User: A phenylalanine on a strand, next to a helix bearing both greasy and acidic side chains, marks this site on an Arcobacteraceae protein, annotated as containing an FtsZ C-terminal domain.

The target is: MNENIIVDDADYKTILSKGGRVERFSGSFHNNDSEESVLKPIMNDLKYAKGLLVKFTLSNEDLSLGDIEKFMIKINEITNKDAAIIFGVYYEDLKAGTFKCDILISGLPEN

The starting nanobody is: QVQLQESGGGLVQAGGSLRLSCAASGNISSRLIMGWYRQAPGKEREFVAAIFRFGSTKYADSVKGRFTISRDNAKNTVYLQMNSLKPEDTAVYYCASRYRLYWGQGTQVTVSS

The predicted pose of the binder on its target:
């Protein structure tokens, strides 16, 4: 059974309250893509973040939370241990095997 | 407020075992990632183990094969079974939920040689 994991306004406030520089990342991927290839653009930011809000939007035809768990594991491994991490999971009519990832990163050091 | 409370720490001789428990005041079945961290005096807090919603686990290299993380969603509790303890495992052990970054108060584990 597929169920949404909903991100609410309090979750956004928690992440944005970390202050510092804020970055956004969005992309579309296949569930067979490697964790490294998906996360490469933000890998450095994750090391220094104080807040992370990650929204996965999965193809409702064929994907479930188990199919993207490897990405959640990798994010937990590389993200600053003092950062709050909030995951949201949603389902849409996307191509089979694909998901979208939208990430808000906060608390980054100034450039 | 979500609260995490560790228990089960204590003094044990090298080679011994302890089981840590982390009781949560909120429903942990909705938390995708629960974990254990530890901090020895004068050192940074370090990762020990994590358990994910579907039961996947990850361990620090220093504890692989000796420690086992598990969860009981009905009891709203996460466990850390620690076997073959070494003096180097001496630390305060913290249960954590990365969701909004909640930490427990910590439980002391002391391993004597």
């Amino acid at each position: 059974m597929n169920e949404n994991i909903i991100v609410d306004d309090a979750d956004y406030k928690t992440i944005l309250s970390k202050g510092g520089r804020v970055e956004r990342f969005s992309g579309s991927f296949h569930n067979n893509d490697s964790e490294e290839s998906v996360l490469k653009p933000i890998m450095n930011d994750l090391k220094y973040a104080k807040g992370l809000l990650v929204k996965f939007t999965l193809s409702n035809e064929d994907l479930s939370l188990g199919d993207i768990e490897k990405f959640m594991i990798k994010i937990n491994e590389i993200t600053n241990k003092d950062a709050a991490i909030i995951f949201g999971v949603y389902y849409e009519d996307l191509k089979a095997g694909t998901f979208k990832c939208d990430i808000l990163i906060s608390g980054l050091p100034e450039n | 407020q979500v609260q995490l409370q560790e228990s089960g720490g204590g003094l044990v001789q090298a080679g011994g075992s302890l089981r840590l428990s982390c009781a949560a005041s909120g429903n942990i079945s909705s938390r995708l990632i629960m974990g254990w961290y530890r901090q020895a005096p004068g050192k940074e807090r370090e990762f020990v183990a994590a358990i994910f919603r579907f039961g996947s686990t990850k361990y620090a290299d220093s504890v692989k094969g000796r420690f086992t993380i598990s969860r009981d969603n009905a009891k709203n509790t996460v466990y850390l079974q620690m076997n073959s303890l070494k003096p180097e495992d001496t630390a305060v052990y913290y249960c954590a939920s990365r969701y909004r970054l909640y930490w427990g108060q910590g439980t002391q584990v002391t391993v004597s040689s």

How should I read the edits?

Reply: All structures and binding effects here are computed, not measured, and may be mistaken. Each edit changes the nanobody, numbered sequentially rather than by an antibody scheme, and each design is compared with its parent, the best so far.

User: What do Phe52Ile and Arg100Tyr do to predicted affinity?

Reply: They lower it. In the parent, CDR2's Phe52 rests on the target helix at Glu69, Met72, Ile73 and Asn76, while CDR3's Arg100 forms salt bridges with target Asp8 and Asp11. Tyrosine lacks that charge, but with two edits and no reliable pose, the cause stays open.

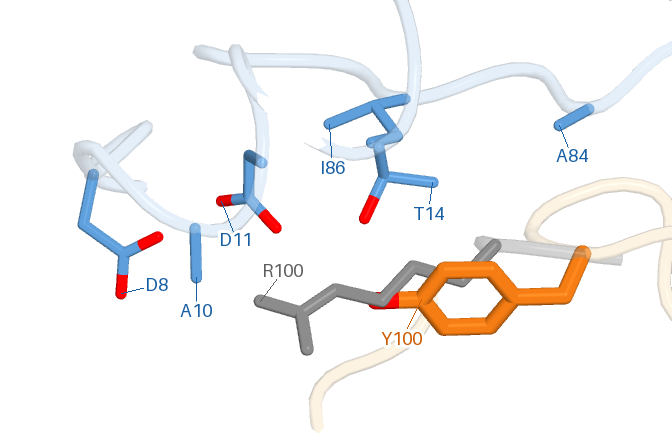
Arg100Tyr near target Asp8 and Asp11, with the old side chain gray, the new one orange and target residues blue. Here and below, any dashes link polar atoms that lie close in one sampled model; some don't hold up in repeat predictions, and the text doesn't count them.

User: Is a design with Arg98Thr and Tyr99Ala predicted to out-bind the parent?

Reply: No, it falls short, and its placement is uncertain. CDR3's Arg98 hydrogen-bonds to target Asn76 and the backbone of Asn80 and Ala83; Tyr99 bonds to target Asp11 and leans on Ile86. The shorter replacements probably cannot reach these partners.

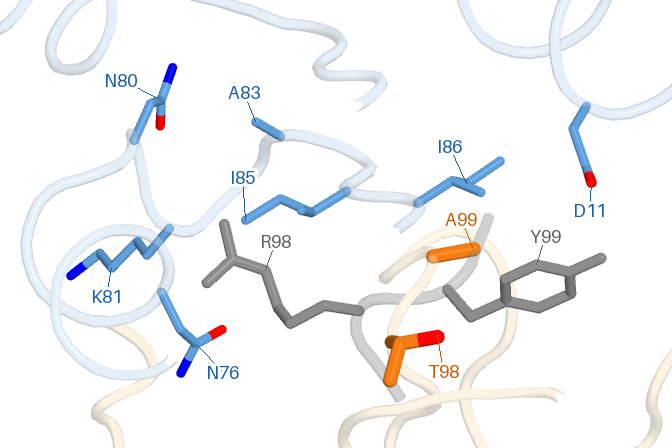
Arg98Thr and Tyr99Ala with target Asp11, Asn76, Asn80, Ala83 and Ile86.

User: Does Leu32Phe make the modelled binder stickier?

Reply: No, less sticky. Leu32, in CDR1, touches target Ile5. Phenylalanine is also hydrophobic, so its rigid bulk may be the trouble, though no dependable pose confirms this.

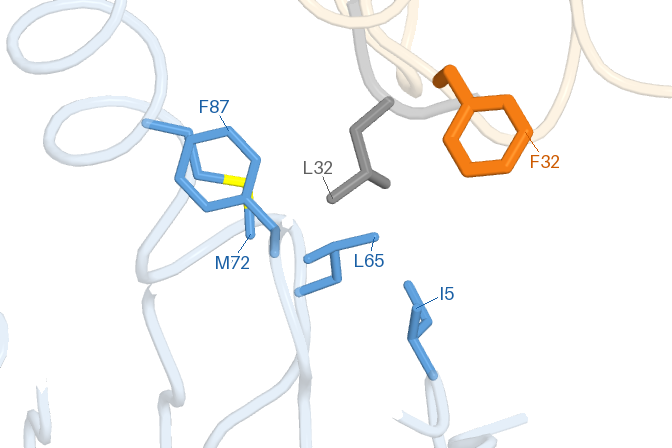
Leu32Phe, overlaid on the parent's pose, near target Ile5, Leu65, Met72 and Phe87.

User: How do Arg53Lys and Lys58Ser affect predicted affinity?

Reply: They raise it, and this design becomes the parent. In CDR2, position 53 gives up a salt bridge to target Glu3 and contact with Leu65. Position 58 trades Ile73 contact and a Glu77 salt bridge for a hydrogen bond to that target glutamate. Those losses don't explain the gain.

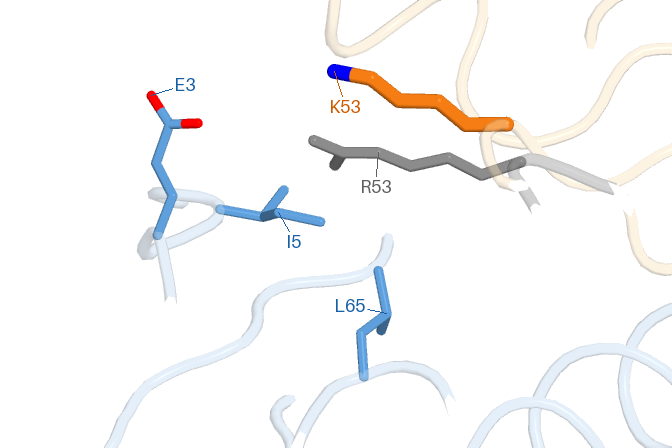
Arg53Lys near target Glu3, Ile5 and Leu65.

User: Can Phe54Asp with Arg100Ile beat this parent in the predictions?

Reply: No, it falls far short, with no trustworthy pose. CDR2's Phe54 covers target Leu65, a poor partner for aspartate, and isoleucine cannot replace Arg100's salt bridge to target Asp11. Either could hurt.

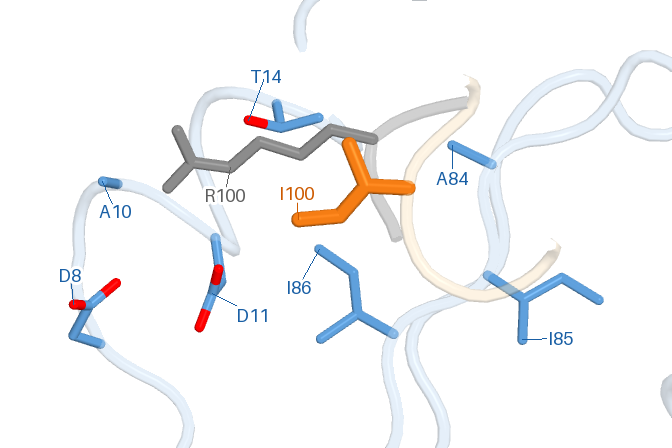
Arg100Ile, overlaid on the parent's pose, near target Asp8, Asp11 and Thr14.

User: Is Arg100Thr alone expected to be stickier?

Reply: No, less sticky. Arginine reaches target Ala10, Asp11 and Thr14, whereas threonine holds no lasting contact. Framework Glu44 also loses its salt bridge to target Lys81. Position 100 seems to need length, positive charge or both.

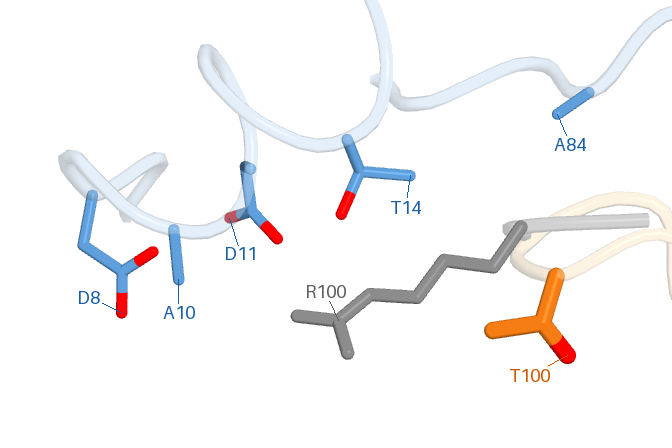
Arg100Thr near target Ala10, Asp11 and Thr14.

User: What does Ser30Ala do to computed affinity?

Reply: It raises it, giving a new parent. Neither side chain at this CDR1 position keeps contact with the target, so the interface offers no explanation. An effect on loop shape is possible.

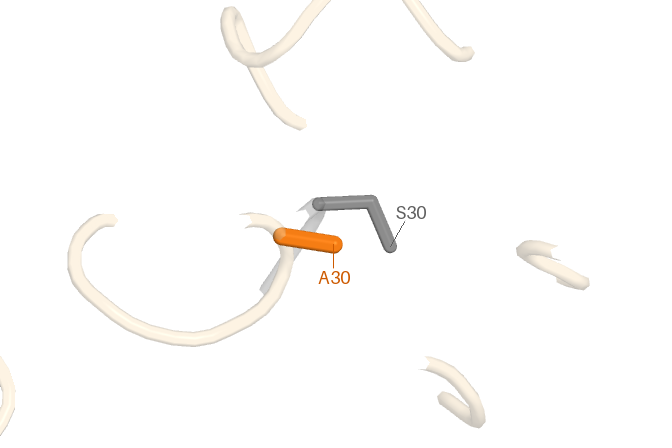
Ser30Ala, with no target residue close enough to draw.

User: Are Phe52Pro and Leu101Thr together predicted to out-bind the parent?

Reply: No, they fall well short, leaving the pose unresolved. Proline may distort CDR2 where it meets the target helix. CDR3's Leu101 lies against target Asp82, Ala83 and Ala84, and threonine offers less hydrophobic surface there.

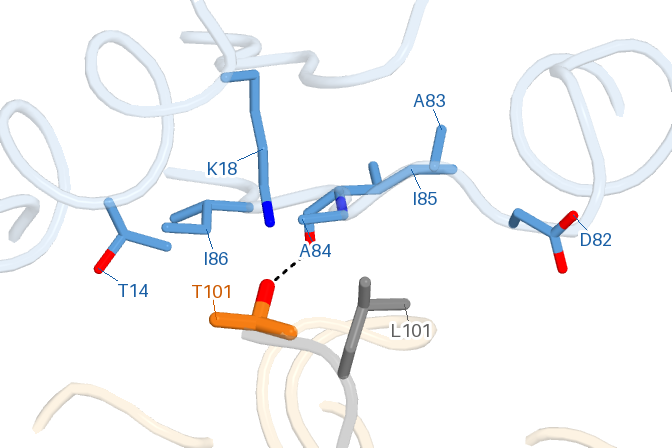
Leu101Thr near target Asp82, Ala83 and Ala84.

User: Does Ser56Thr make the binder stickier in the predictions?

Reply: No, much less sticky. Both residues at this CDR2 position hydrogen-bond to target Glu69 and touch Ile73, but the pose shifts. Binder Arg100 picks up target Lys81 and Ala83, while binder Ser58 loses its bond to Glu77 and Arg98 its bonds to the Asn76 and Asn80 backbone. This parent apparently accommodates the extra methyl poorly.

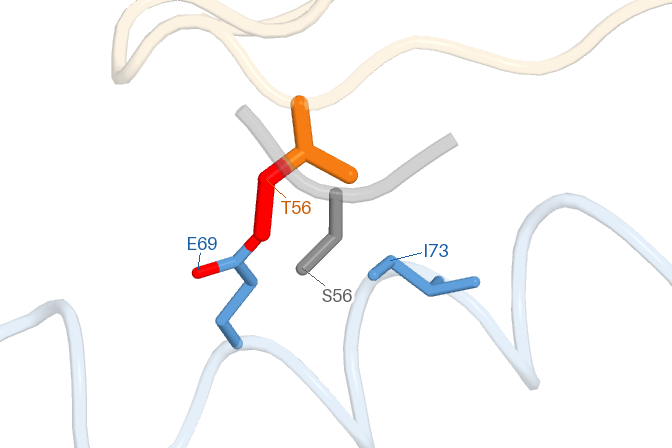
Ser56Thr beside target Glu69 and Ile73.

User: How does Gly55Asp change predicted affinity?

Reply: It lowers it. CDR2's Gly55 just grazes target Glu69, and aspartate makes no stable contact. Binder Leu32 also loses target Met72 and Phe87, and binder Phe52 loses Glu69. Charge repulsion or reduced backbone freedom could be responsible.

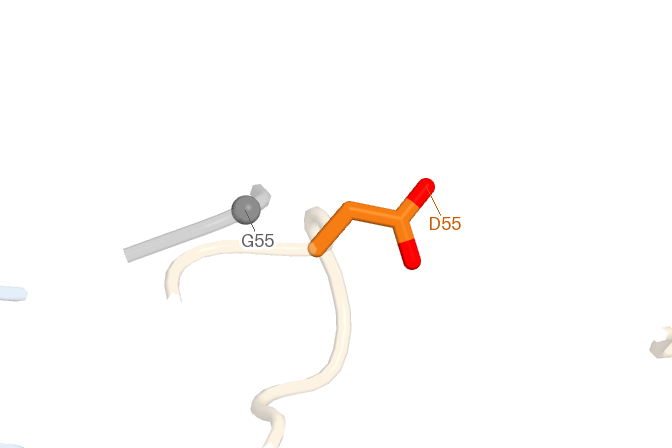
Gly55Asp, with no target residue within drawing range.

User: Can the Ser29Met design out-bind the parent, as modelled?

Reply: No, it falls short. CDR1's Ser29 brushes target Ile5 and Ile6, but methionine settles on neither. Farther away, binder Arg100 loses target Asp8 and Ala10, suggesting an indirect disturbance.

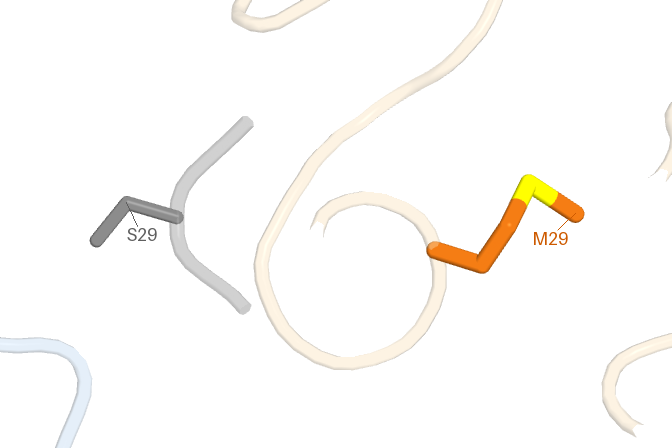
Ser29Met, with the parent overlaid on the new pose and no target residue near enough to draw.

User: Is Arg100Phe predicted to be stickier?

Reply: No, less sticky. The salt bridges to target Asp8 and Asp11 disappear, and the ring finds no lasting partner. Since small and large neutral residues both lose here, charge probably matters.

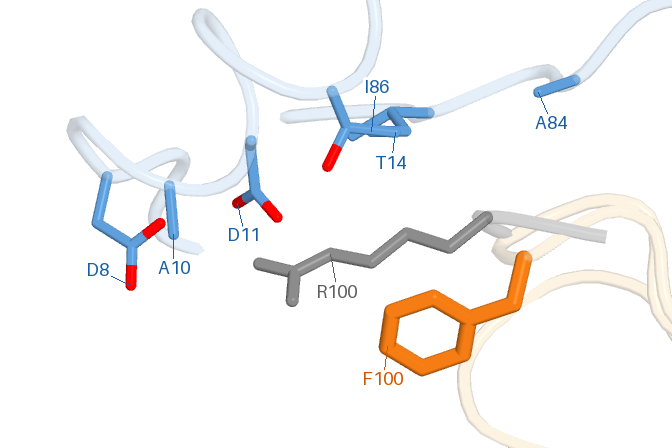
Arg100Phe near target Asp8, Asp11 and Thr14.

User: What does Phe52Val do to expected affinity?

Reply: It raises it, and this design is the next parent. Valine keeps target Glu69 and Ile73 but releases Met72 and Asn76. Binder Ile33 now reaches Met72, Ser58 touches Ile73, and the Gly55 backbone bonds to Glu69. A smaller residue may let its neighbors settle against the helix, although hydrogen bonds from binder Ser58 to Glu77 and Arg98 to Asn76 are lost.

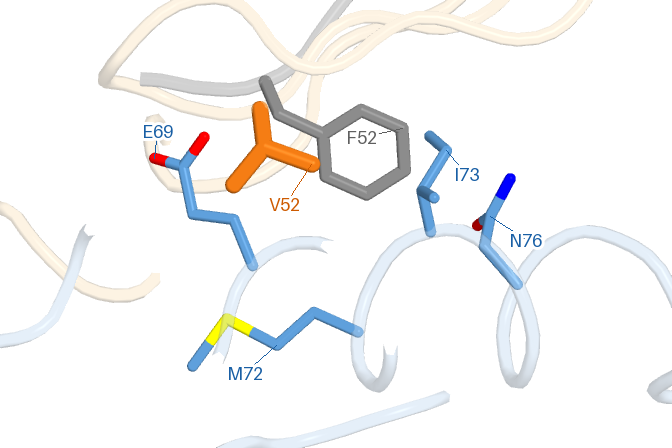
Phe52Val against target Glu69, Met72, Ile73 and Asn76.

User: Is restoring lysine with Ser58Lys predicted to beat the parent?

Reply: No, it falls short. Lysine keeps target Ile73 and adds a salt bridge to Glu77, but binder Gly55 loses its backbone bond to Glu69. An exposed salt bridge often gains little over contact with water, and serine may let CDR2 sit better.

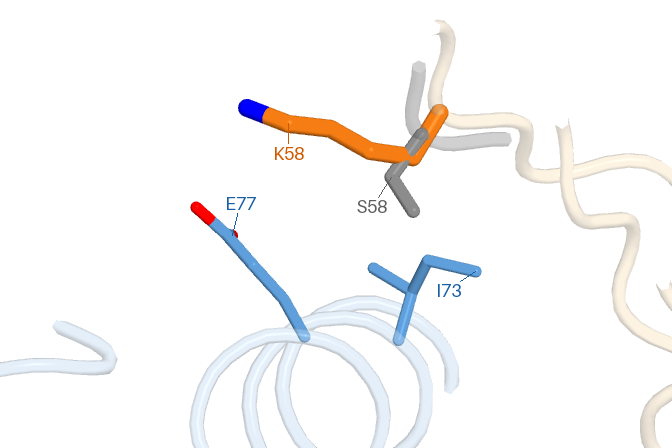
Ser58Lys beside target Ile73 and Glu77.

User: Does the other reversal, Lys53Arg, make the modelled binder stickier?

Reply: No, about equally sticky, so Lys53 stays. Both side chains lie against target Leu65, and the Glu3 salt bridge does not return. Together, the reversals suggest that Lys58Ser drove that pair's earlier gain.

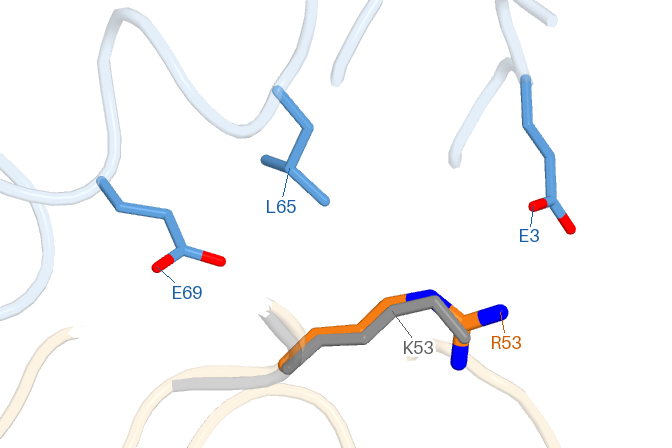
Lys53Arg near target Glu3, Leu65 and Glu69.

User: What do Ile33Leu and Ser56Thr do to predicted affinity?

Reply: They raise it, and both carry forward. CDR1's Leu33 keeps target Met72, Asn76 and Phe87 and adds Ile73. Thr56 retains the bonds to target Glu69 and also gains Ile73, while binder Arg98 regains its bond to Asn76. Fuller coverage of Ile73 may help, but neither edit earns sole credit. Threonine's poor showing alone in an earlier parent suggests its effect depends on its neighbors.

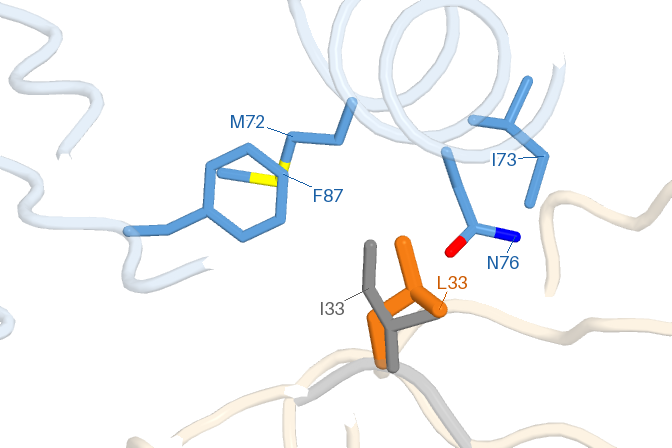
Ile33Leu against target Met72, Ile73, Asn76 and Phe87.

User: Can Thr56Asp with Ser58Glu out-bind this parent in the predictions?

Reply: No, it falls far short, and no convincing pose emerges. In the parent these positions face target Glu69 and Glu77, with Ile73 between them. Two added acids would probably be repelled.

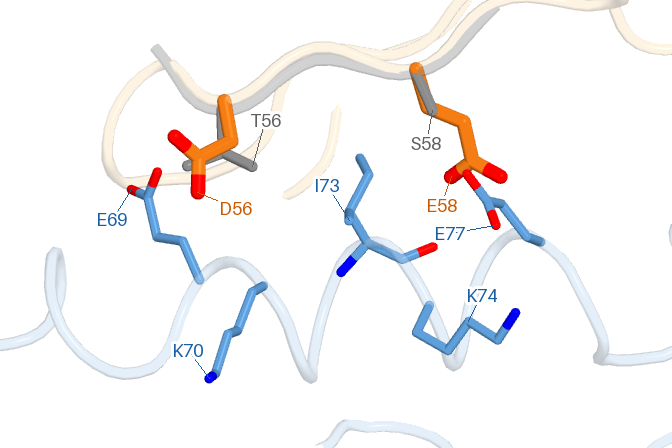
Thr56Asp and Ser58Glu, overlaid on the parent's pose, near target Glu69, Ile73 and Glu77.

User: Are Leu32Trp and Val52Tyr expected to make it stickier?

Reply: No, far less sticky. Trp32 swaps target Leu65 for Val89, and Tyr52 adds a hydrogen bond to target Asn76. However, binder Leu33 loses Met72 and Phe87, and binder Ile28 loses Ile5. The large rings may crowd out their neighbors.

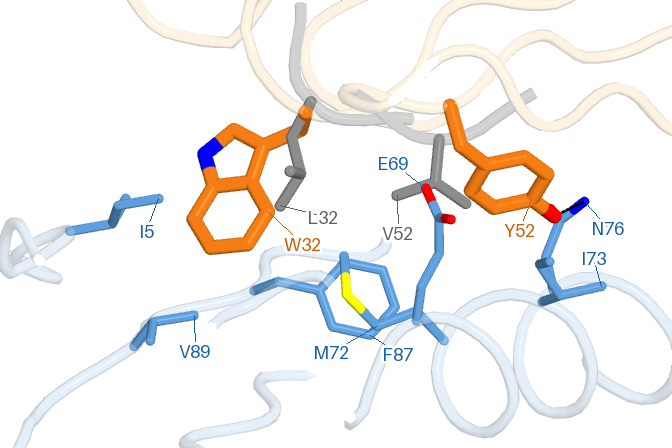
Leu32Trp and Val52Tyr among target Ile5, Met72, Asn76, Phe87 and Val89.

User: How does Leu32Trp with Arg98Val affect computed affinity?

Reply: It lowers it sharply, and the pose is uncertain. Leu32 nestles among target Ile5, Leu65, Met72 and Phe87, where tryptophan may be too large. Valine cannot reproduce Arg98's side-chain bonds to the target backbone at Asn76, Thr79, Asn80 and Ala83. Their separate costs are unknown.

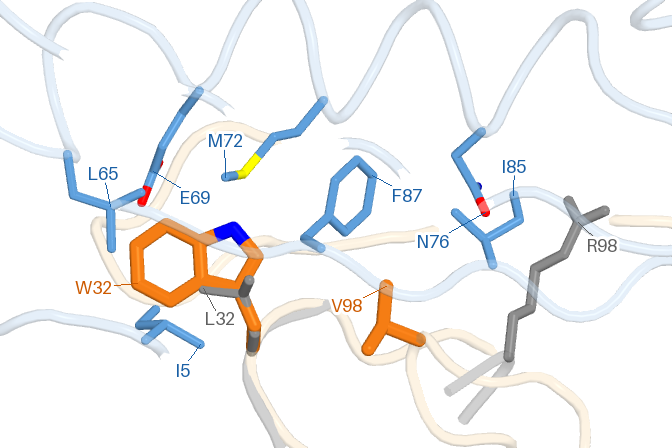
Arg98Val and Leu32Trp, overlaid on the parent's pose, near target Ile5, Met72, Asn76, Ile85 and Phe87.

User: Which design comes out best overall?

Reply: The one carrying Ser30Ala, Ile33Leu, Phe52Val, Arg53Lys, Ser56Thr and Lys58Ser. It is predicted to bind far better than the start, with a confidently modelled interface.

Its sequence is: QVQLQESGGGLVQAGGSLRLSCAASGNISARLLMGWYRQAPGKEREFVAAIVKFGTTSYADSVKGRFTISRDNAKNTVYLQMNSLKPEDTAVYYCASRYRLYWGQGTQVTVSS

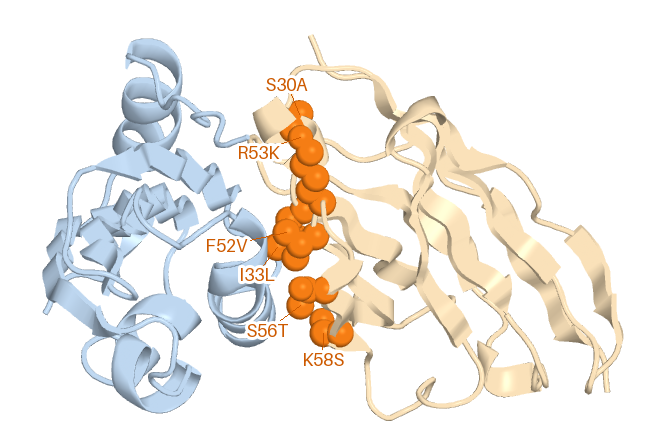
The final complex, with the target pale blue, the binder pale orange and changed side chains as orange spheres.

User: What does this target want from a binder?

Reply: The predictions favor moderately sized aliphatic residues on its hydrophobic patch: binder Leu32, Leu33 and Val52 together cover target Ile5, Leu65, Met72, Ile73 and Phe87, with binder Phe54 over Leu65. Along the helix's acidic edge, they favor Gly55 and small neutral side chains at 56 and 58, while 53 accepts lysine or arginine.

In CDR3, they favor keeping Arg100 for target Asp8 and Asp11. Arg98 bonds to the helix end and adjoining loop, it and Tyr99 pair backbones with target Ile85, and Leu101 covers target Ala83 and Ala84, though these three are only tested in paired edits.

They disfavor aromatic rings at 32 and 52, acids in CDR2, lysine at 58 and neutral replacements for Arg100.